# Reading the interface of a minibinder against a CspA family cold shock protein

The target is a CspA family cold shock protein from Actinomycetota, possibly a single domain of it.

Target sequence: MLRGTVTEFDEAKGLGTVTSDDGAPFLFHVIEIADGTRTIDVGQPVSFQPLPKFGTLQAGHVAKL

Starting minibinder, 93 residues: SKREKELGEAFREIEIKYFKLVDDFAKKRNLSDKETIEIMREAAKYIEAFYEEVKNLPNYDIEGIKKNFVEEIFKFFFGSIEDFLNYLLKKIQ

The site includes two hydrophobic target residues, Phe54 in a loop and Ile31 in a helix. Each has a basic neighbour at the interface, Lys53 and Arg38 respectively, while strands contribute Leu15, Leu27, His29 and Gln58. The binder covers this surface with helices 1 and 2.

All structures and binding effects described here come from computational prediction, and none from experiment. Each variant is built on and compared with the template, meaning the best design so far, initially the starting sequence.

## 1. Arg12Glu/Glu15Tyr/Phe19Asp/Ile47Thr

Binder Arg12, Glu15 and Ile47 all touch target Phe54, and Glu15 also forms a salt bridge with target Lys53. Binder Phe19 lies against target His29 and Ile31.

Predicted affinity decreases, and the binder cannot be placed reliably. Losing the salt bridge while making two hydrophobic contacts polar is a plausible cause, though the four effects cannot be separated.

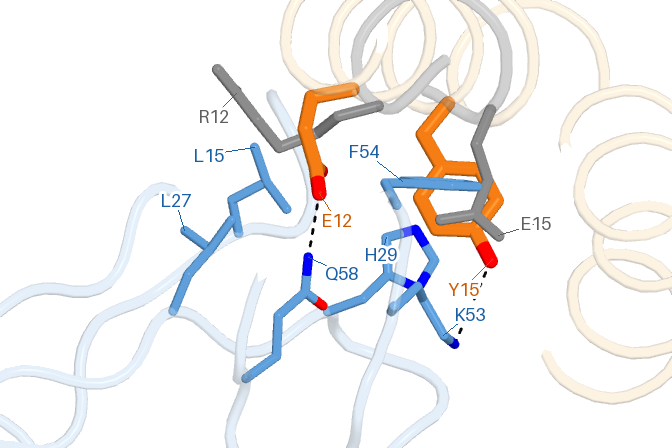
Glu15Tyr and Arg12Glu near target Lys53, Phe54 and Gln58, with old side chains in gray, new ones in orange and target residues in blue. These views use one predicted model apiece and draw its polar contacts as dashes; the description keeps to bonds found in a majority of the models.

## 2. Asp23Lys/Ile37Glu

Binder Asp23 pairs with target Arg38, while binder Ile37 rests against target Ile31, Gly36 and Arg38.

There is a large decrease in predicted affinity, with no dependable docking arrangement. Lysine probably repels the arginine, and glutamate puts a charge where a hydrophobic side chain fitted.

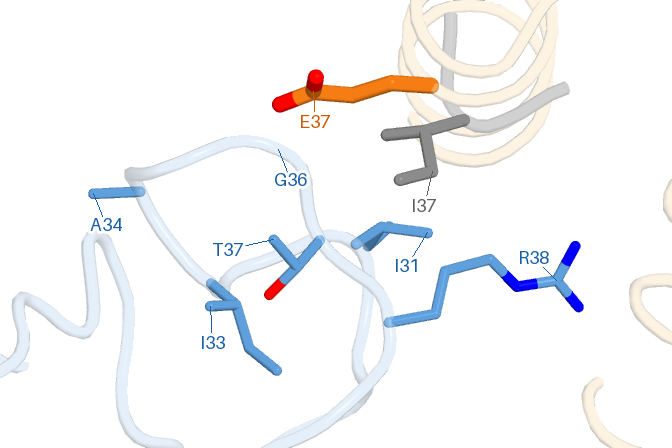
Ile37Glu, overlaid on the template's pose, near target Ile31, Gly36 and Arg38.

## 3. Ile16Leu

Ile16, on binder helix 1, contacts target Leu15.

Predicted affinity increases, and Leu16 enters the template. It touches the same target leucine, so the contacts alone do not explain the gain. Leucine may fit more comfortably, and it generally suits a helix better than beta-branched isoleucine does.

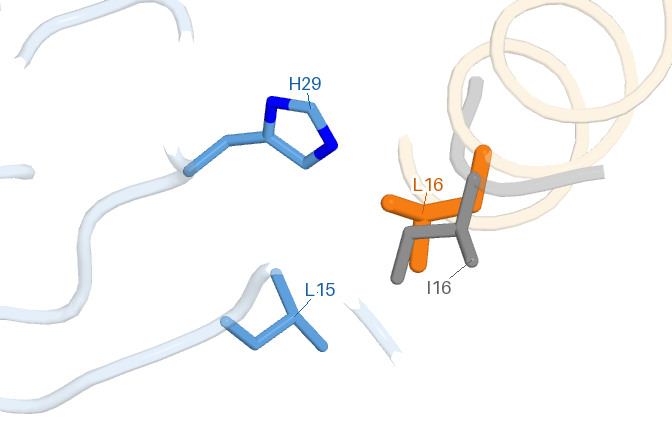
Ile16Leu beside target Leu15 and His29.

## 4. Gly8Ile/Phe11Leu

On binder helix 1, Gly8 only grazes target Phe54, whereas Phe11 sits against it.

Predicted affinity decreases sharply. Both new side chains reach Phe54, and binder Glu48 and Tyr51 gain hydrogen bonds to its backbone. However, binder Glu15 leaves Phe54, and Glu48 loses its salt bridge to target Lys53. Added bulk at position 8 or the missing ring at 11 may distort the fit, so new contacts need not mean a better interface.

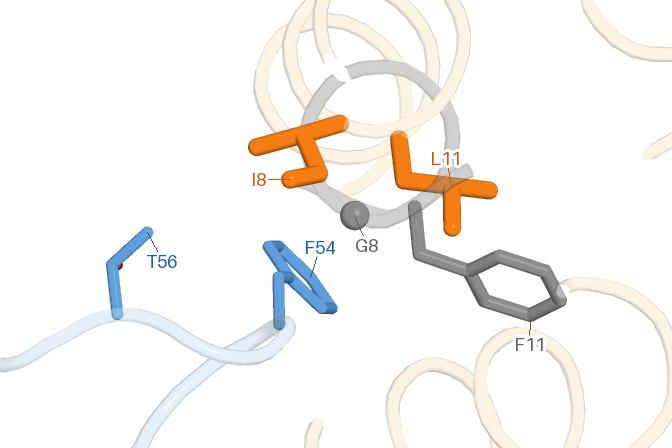
Phe11Leu and Gly8Ile with target Phe54 and Thr56.

## 5. Phe19Thr/Glu48Leu

Binder Phe19 covers target His29 and Ile31. Binder Glu48 lies along target Lys53 and Phe54, forming a salt bridge with the lysine.

The pair greatly decreases predicted affinity and leaves the binding mode uncertain. Threonine is probably too small and polar to stand in for the ring, although neither replacement is tested alone.

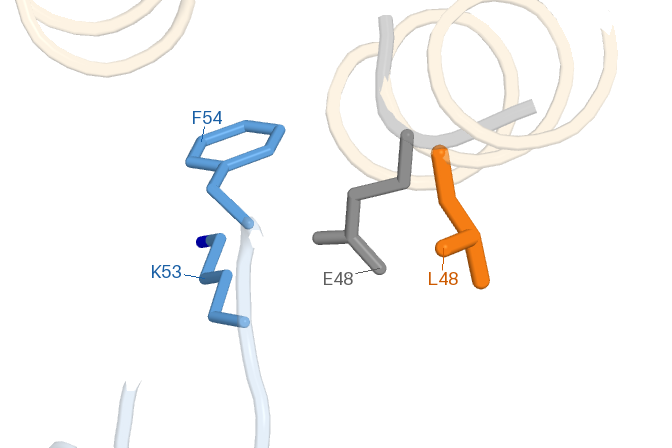
Glu48Leu, superimposed on the template's pose, beside target Lys53 and Phe54.

## 6. Arg12Gln/Glu48Val

In the template, Arg12 touches target Leu27 and Phe54, and Glu48 still contacts target Phe54 and pairs with Lys53.

Predicted affinity increases, and both replacements are carried forward. Gln12 keeps the Phe54 contact and hydrogen bonds to target Gln58, while Val48 touches Lys53 and Phe54 without a salt bridge. Binder Arg41 also gains a hydrogen bond to the backbone of target Ile33. Nonpolar packing at position 48 may be worth more than the charge pair.

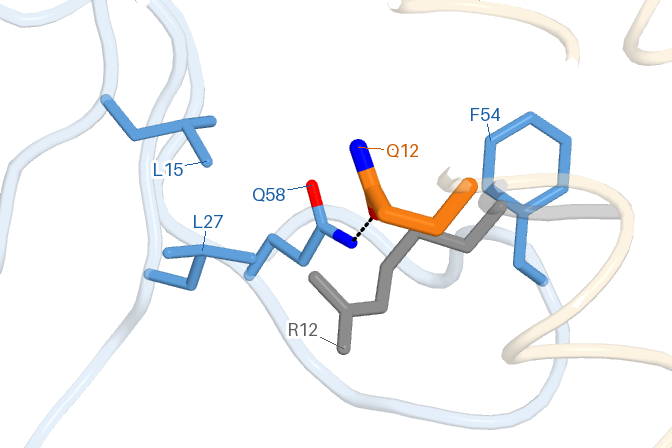
Arg12Gln among target Leu15, Leu27, Phe54 and Gln58.

## 7. Leu16Glu/Arg41Tyr

Binder Leu16 meets target Leu15. Binder Arg41 leans on target Ile31 and hydrogen bonds to the backbone of both Ile31 and Ile33.

The result is a steep decrease in predicted affinity, without a trustworthy model of the complex. Tyrosine is unlikely to reproduce the bonds made by arginine's several donors, and glutamate is a poor partner for leucine.

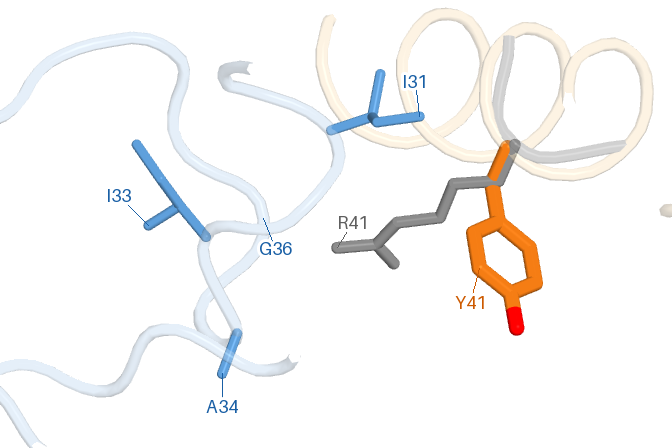
Arg41Tyr, placed on the template's pose, near target Ile31 and Ile33.

## 8. Phe11Leu/Phe19Glu/Met40Val/Tyr51Arg

Binder Phe11 and Tyr51 contact target Phe54, with Tyr51 also bonding to the backbone of target Gly55. Binder Phe19 and Met40 share target Ile31.

Predicted affinity decreases greatly, and no clear binding geometry emerges. Removing three aromatic rings and shortening the methionine probably weakens both hydrophobic patches at once.

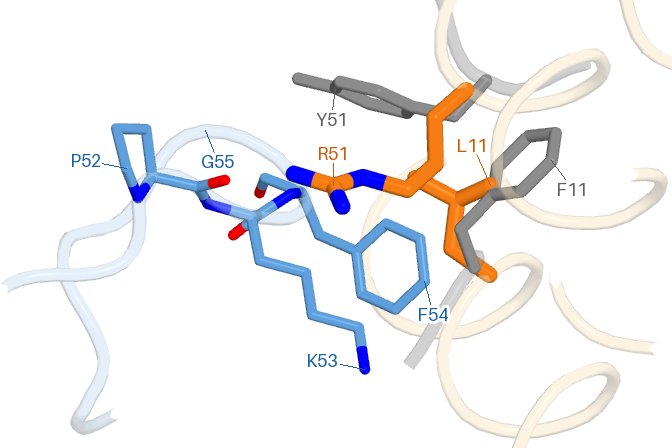
Tyr51Arg and Phe11Leu, overlaid on the template's pose, around target Phe54 and Gly55.

## 9. Leu16Gln/Arg41Gln/Val48Glu/Tyr51Phe

Binder Leu16 touches target Leu15, and binder Val48 touches target Lys53 and Phe54. Binder Arg41 and Tyr51 both hydrogen bond to the target's backbone.

A large decrease in predicted affinity follows, with the binder's position unresolved. Likely contributors are the two nonpolar contacts turned polar, glutamine's shorter reach at position 41 and the missing hydroxyl at 51.

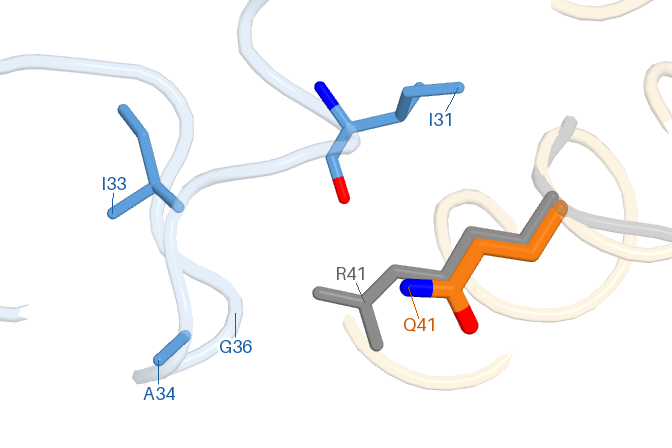
Arg41Gln, superimposed on the template's pose, near target Ile31 and Ile33.

## 10. Met40Lys/Phe50Tyr/Phe76Ala/Phe77Glu

Binder Met40 contacts target Ile31. The three phenylalanines, on binder helices 2 and 3, have no lasting contact with the target.

Predicted affinity decreases. Lys40 still reaches Ile31, and binder Ile37 picks up target Gly36, but binder Asp33 loses its packing against target Arg38. The cost could come from a charge beside Ile31, or from a binder fold weakened by the loss of large hydrophobic side chains.

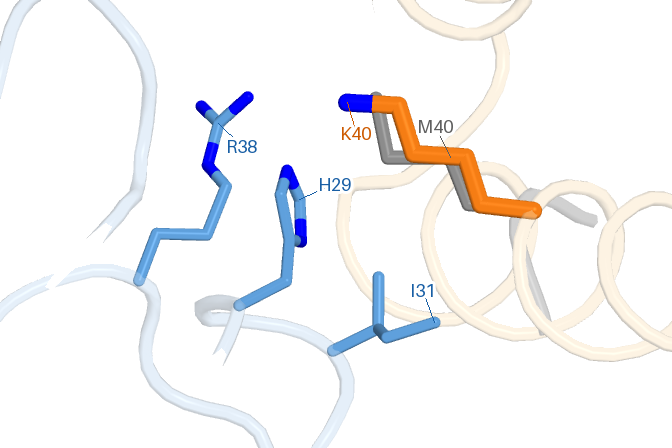
Met40Lys with target His29, Ile31 and Arg38.

## 11. Gln12Leu/Ile37Met/Met40Phe/Ile47Val

Binder Gln12 bonds to target Gln58 and, like binder Ile47, touches target Phe54. Binder Ile37 and Met40 both meet target Ile31.

This combination strongly decreases predicted affinity. Met37 adds target Val30 and Phe40 adds target His29, but binder Phe19 loses Ile31 and binder Arg41 loses its bond to target Ile33. Leu12 trades Phe54 and Gln58 for target Leu27, while Val47 stays on Phe54. The new residues around Ile31 may be displacing useful neighbours.

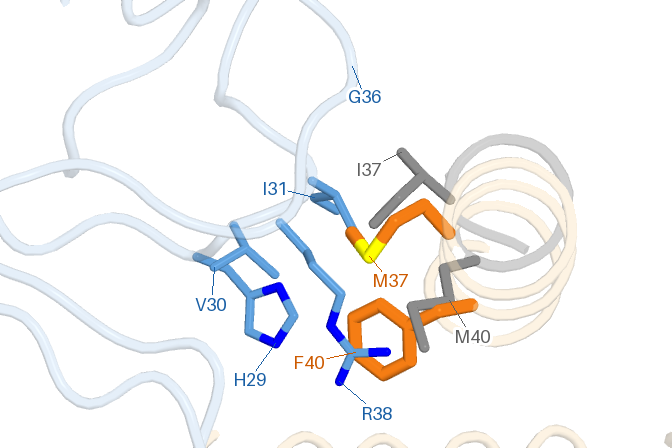
Ile37Met and Met40Phe near target His29, Val30, Ile31 and Arg38.

## 12. Arg29Lys/Ala44Ser/Gly64Glu/Asn86Lys

Ala44, on binder helix 2, just brushes target Ile31. The other three residues make no consistent target contact.

Predicted affinity increases, so all four replacements join the template. Ser44 makes the only new contact, a hydrogen bond to target Lys53. That is an attractive explanation, but the others may help indirectly, for example if replacing Gly64 steadies binder helix 3.

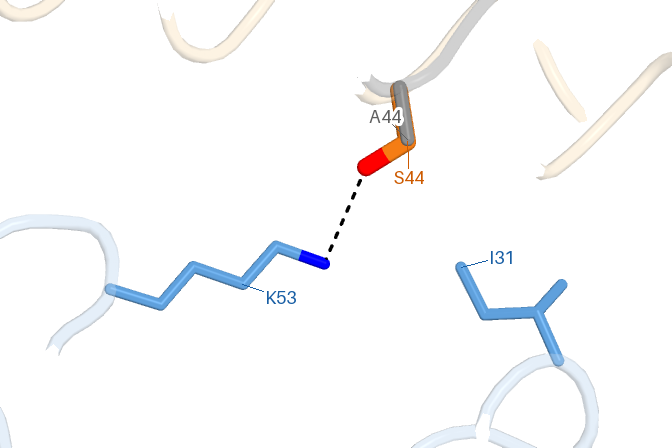
Ala44Ser with target Ile31 and Lys53.

## 13. Glu35Gln

Glu35 sits on binder helix 2 without engaging the target.

Predicted affinity is essentially unchanged, and the template keeps Glu35. Glutamine finds no stable partner on the target either, suggesting that this charge matters little.

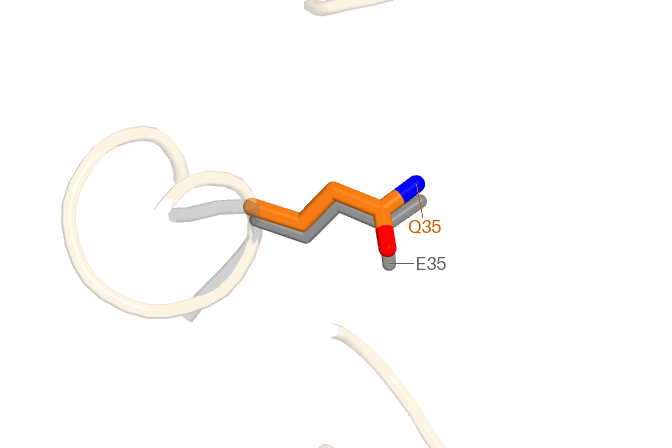
Glu35Gln, with no target residue near enough to be shown.

## 14. Phe11Lys/Ser44Thr

Binder Phe11 rests on target Phe54, and binder Ser44 bonds to target Lys53.

Predicted affinity decreases steeply, and the complex is too uncertain to interpret. Lysine presumably substitutes poorly for an aromatic contact. Threonine keeps a hydroxyl, but its extra methyl group could add a cost of its own.

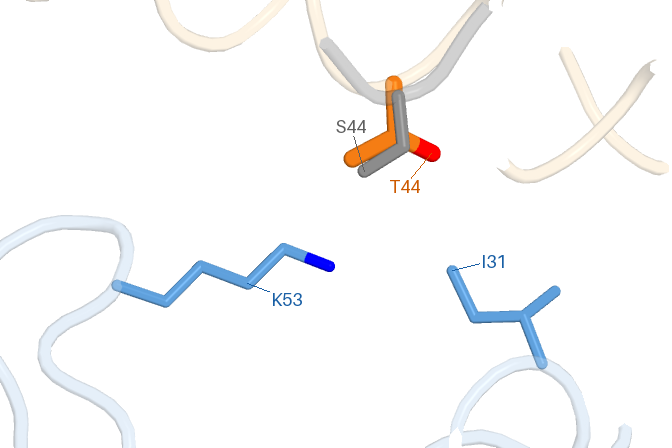
Ser44Thr, placed on the template's pose, near target Ile31 and Lys53.

## 15. Val48Glu

Binder Val48, which touches target Lys53 and Phe54, returns to the starting glutamate.

The reversal decreases predicted affinity. Glu48 contacts both residues but does not recover its salt bridge, and binder Arg41 loses its bond to target Ile33. This isolates a preference for valine over glutamate in this template, perhaps because a carboxylate sheds water here without adequate compensation.

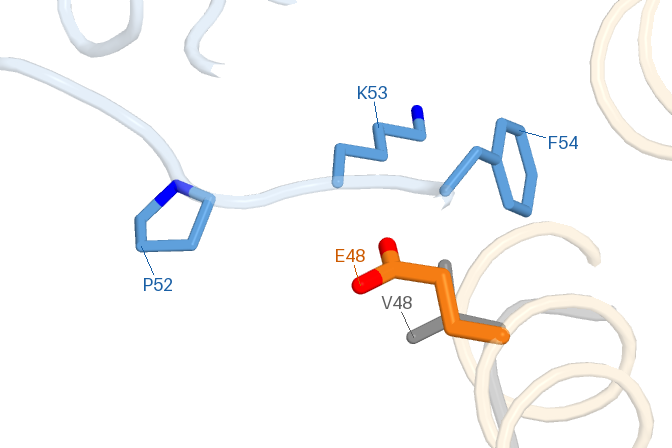
Val48Glu beside target Pro52, Lys53 and Phe54.

## 16. Ile47Arg

Ile47, on binder helix 2, presses against target Phe54.

This single replacement brings a large decrease in predicted affinity. Arg47 hardly reaches Phe54, and an added contact between binder Tyr51 and target Gly55 does not compensate. A long, charged side chain probably cannot supply the nonpolar surface that isoleucine offers the ring.

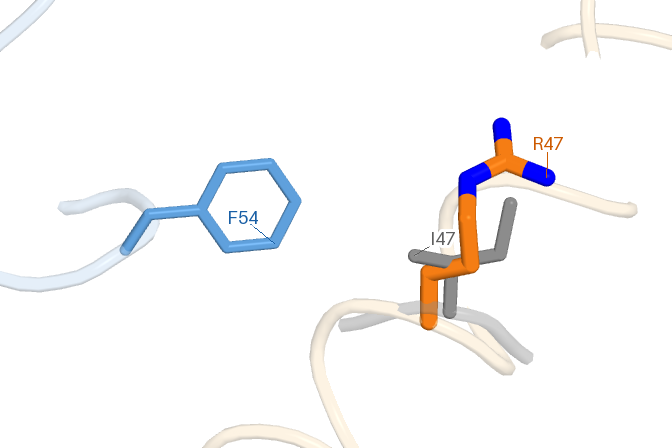
Ile47Arg next to target Phe54.

## 17. Gly8Ala/Leu16Ile/Asp33Glu/Phe74Leu

Binder Gly8 skims target Phe54, while binder Leu16 and Asp33 touch target Leu15 and Arg38 respectively. Binder Phe74 has no regular target partner.

Predicted affinity decreases despite several new contacts. Ala8 meets Phe54, Glu33 forms a salt bridge with Arg38, and binder Ile16 and Glu13 engage target Lys13. Binder Arg41, however, loses its bond to target Ile33. Undoing variant 3 probably contributes, and Phe74Leu might affect the fold.

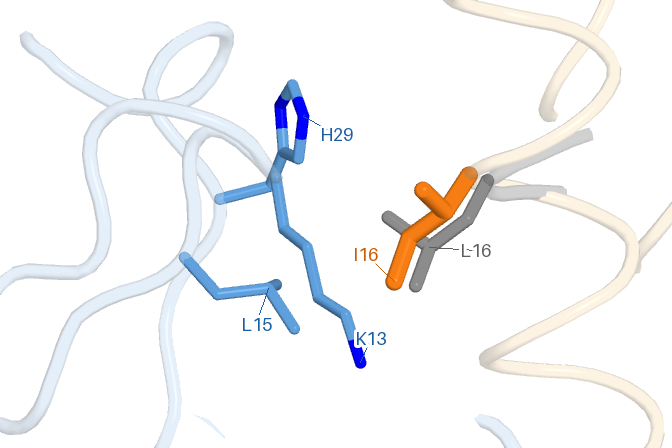
Leu16Ile with target Lys13, Leu15 and His29.

## 18. Phe11Tyr/Ile37Gln/Ile47Met/Tyr51Asn

Binder Phe11, Ile47 and Tyr51 cluster around target Phe54, and binder Ile37 contacts target Ile31 and Arg38.

Predicted affinity decreases greatly, with no convincing placement of the binder. Reshaping the Phe54 cluster while putting a polar group beside Ile31 likely disturbs both patches.

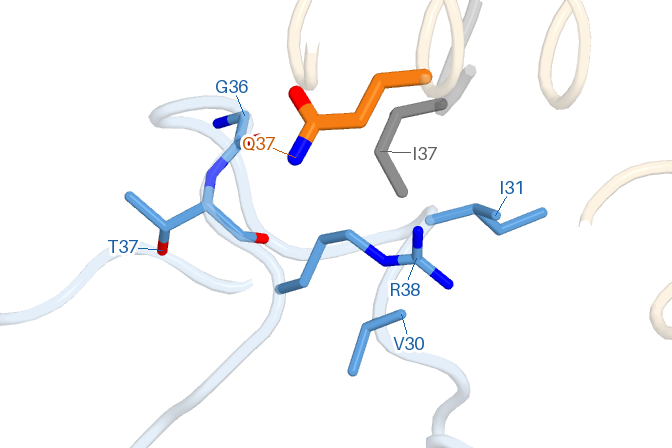
Ile37Gln, overlaid on the template's pose, near target Ile31, Gly36 and Arg38.

## The final design and what the target wants

The best design is variant 12, carrying Arg12Gln/Ile16Leu/Arg29Lys/Ala44Ser/Glu48Val/Gly64Glu/Asn86Lys. Its predicted affinity is far above that of the start, and its interface is modelled with confidence.

Final sequence: SKREKELGEAFQEIELKYFKLVDDFAKKKNLSDKETIEIMREASKYIVAFYEEVKNLPNYDIEEIKKNFVEEIFKFFFGSIEDFLKYLLKKIQ

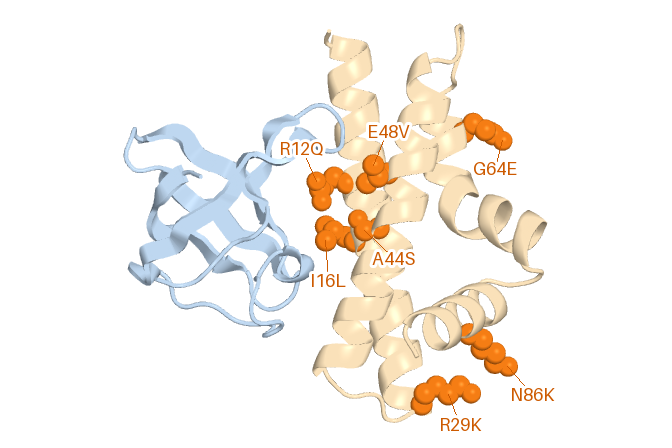
The final complex, with the target in pale blue, the binder in pale orange and side chains that differ from the start as orange spheres.

The predictions favor a largely hydrophobic setting for target Phe54, built from the binder's aromatic Phe11 and Tyr51 and aliphatic Ile47 and Val48. Binder Phe19, Ile37 and Met40 similarly cover target Ile31, and binder Leu16 meets target Leu15. Single replacements support the choices at positions 16, 47 and 48, while the rest are inferred from combined changes.

Polar contacts complete the favored interface. Binder Arg41 and Tyr51 bond to the target's backbone, binder Gln12 and Ser44 bond to target Gln58 and Lys53, and binder Glu15 and Asp23 pair with target Lys53 and Arg38.

The predictions argue against putting charged or small polar residues in either hydrophobic cluster, adding bulk around target Ile31, or giving up the backbone hydrogen bonds. They favor modest adjustments that preserve both clusters and add hydrogen bonds beside them.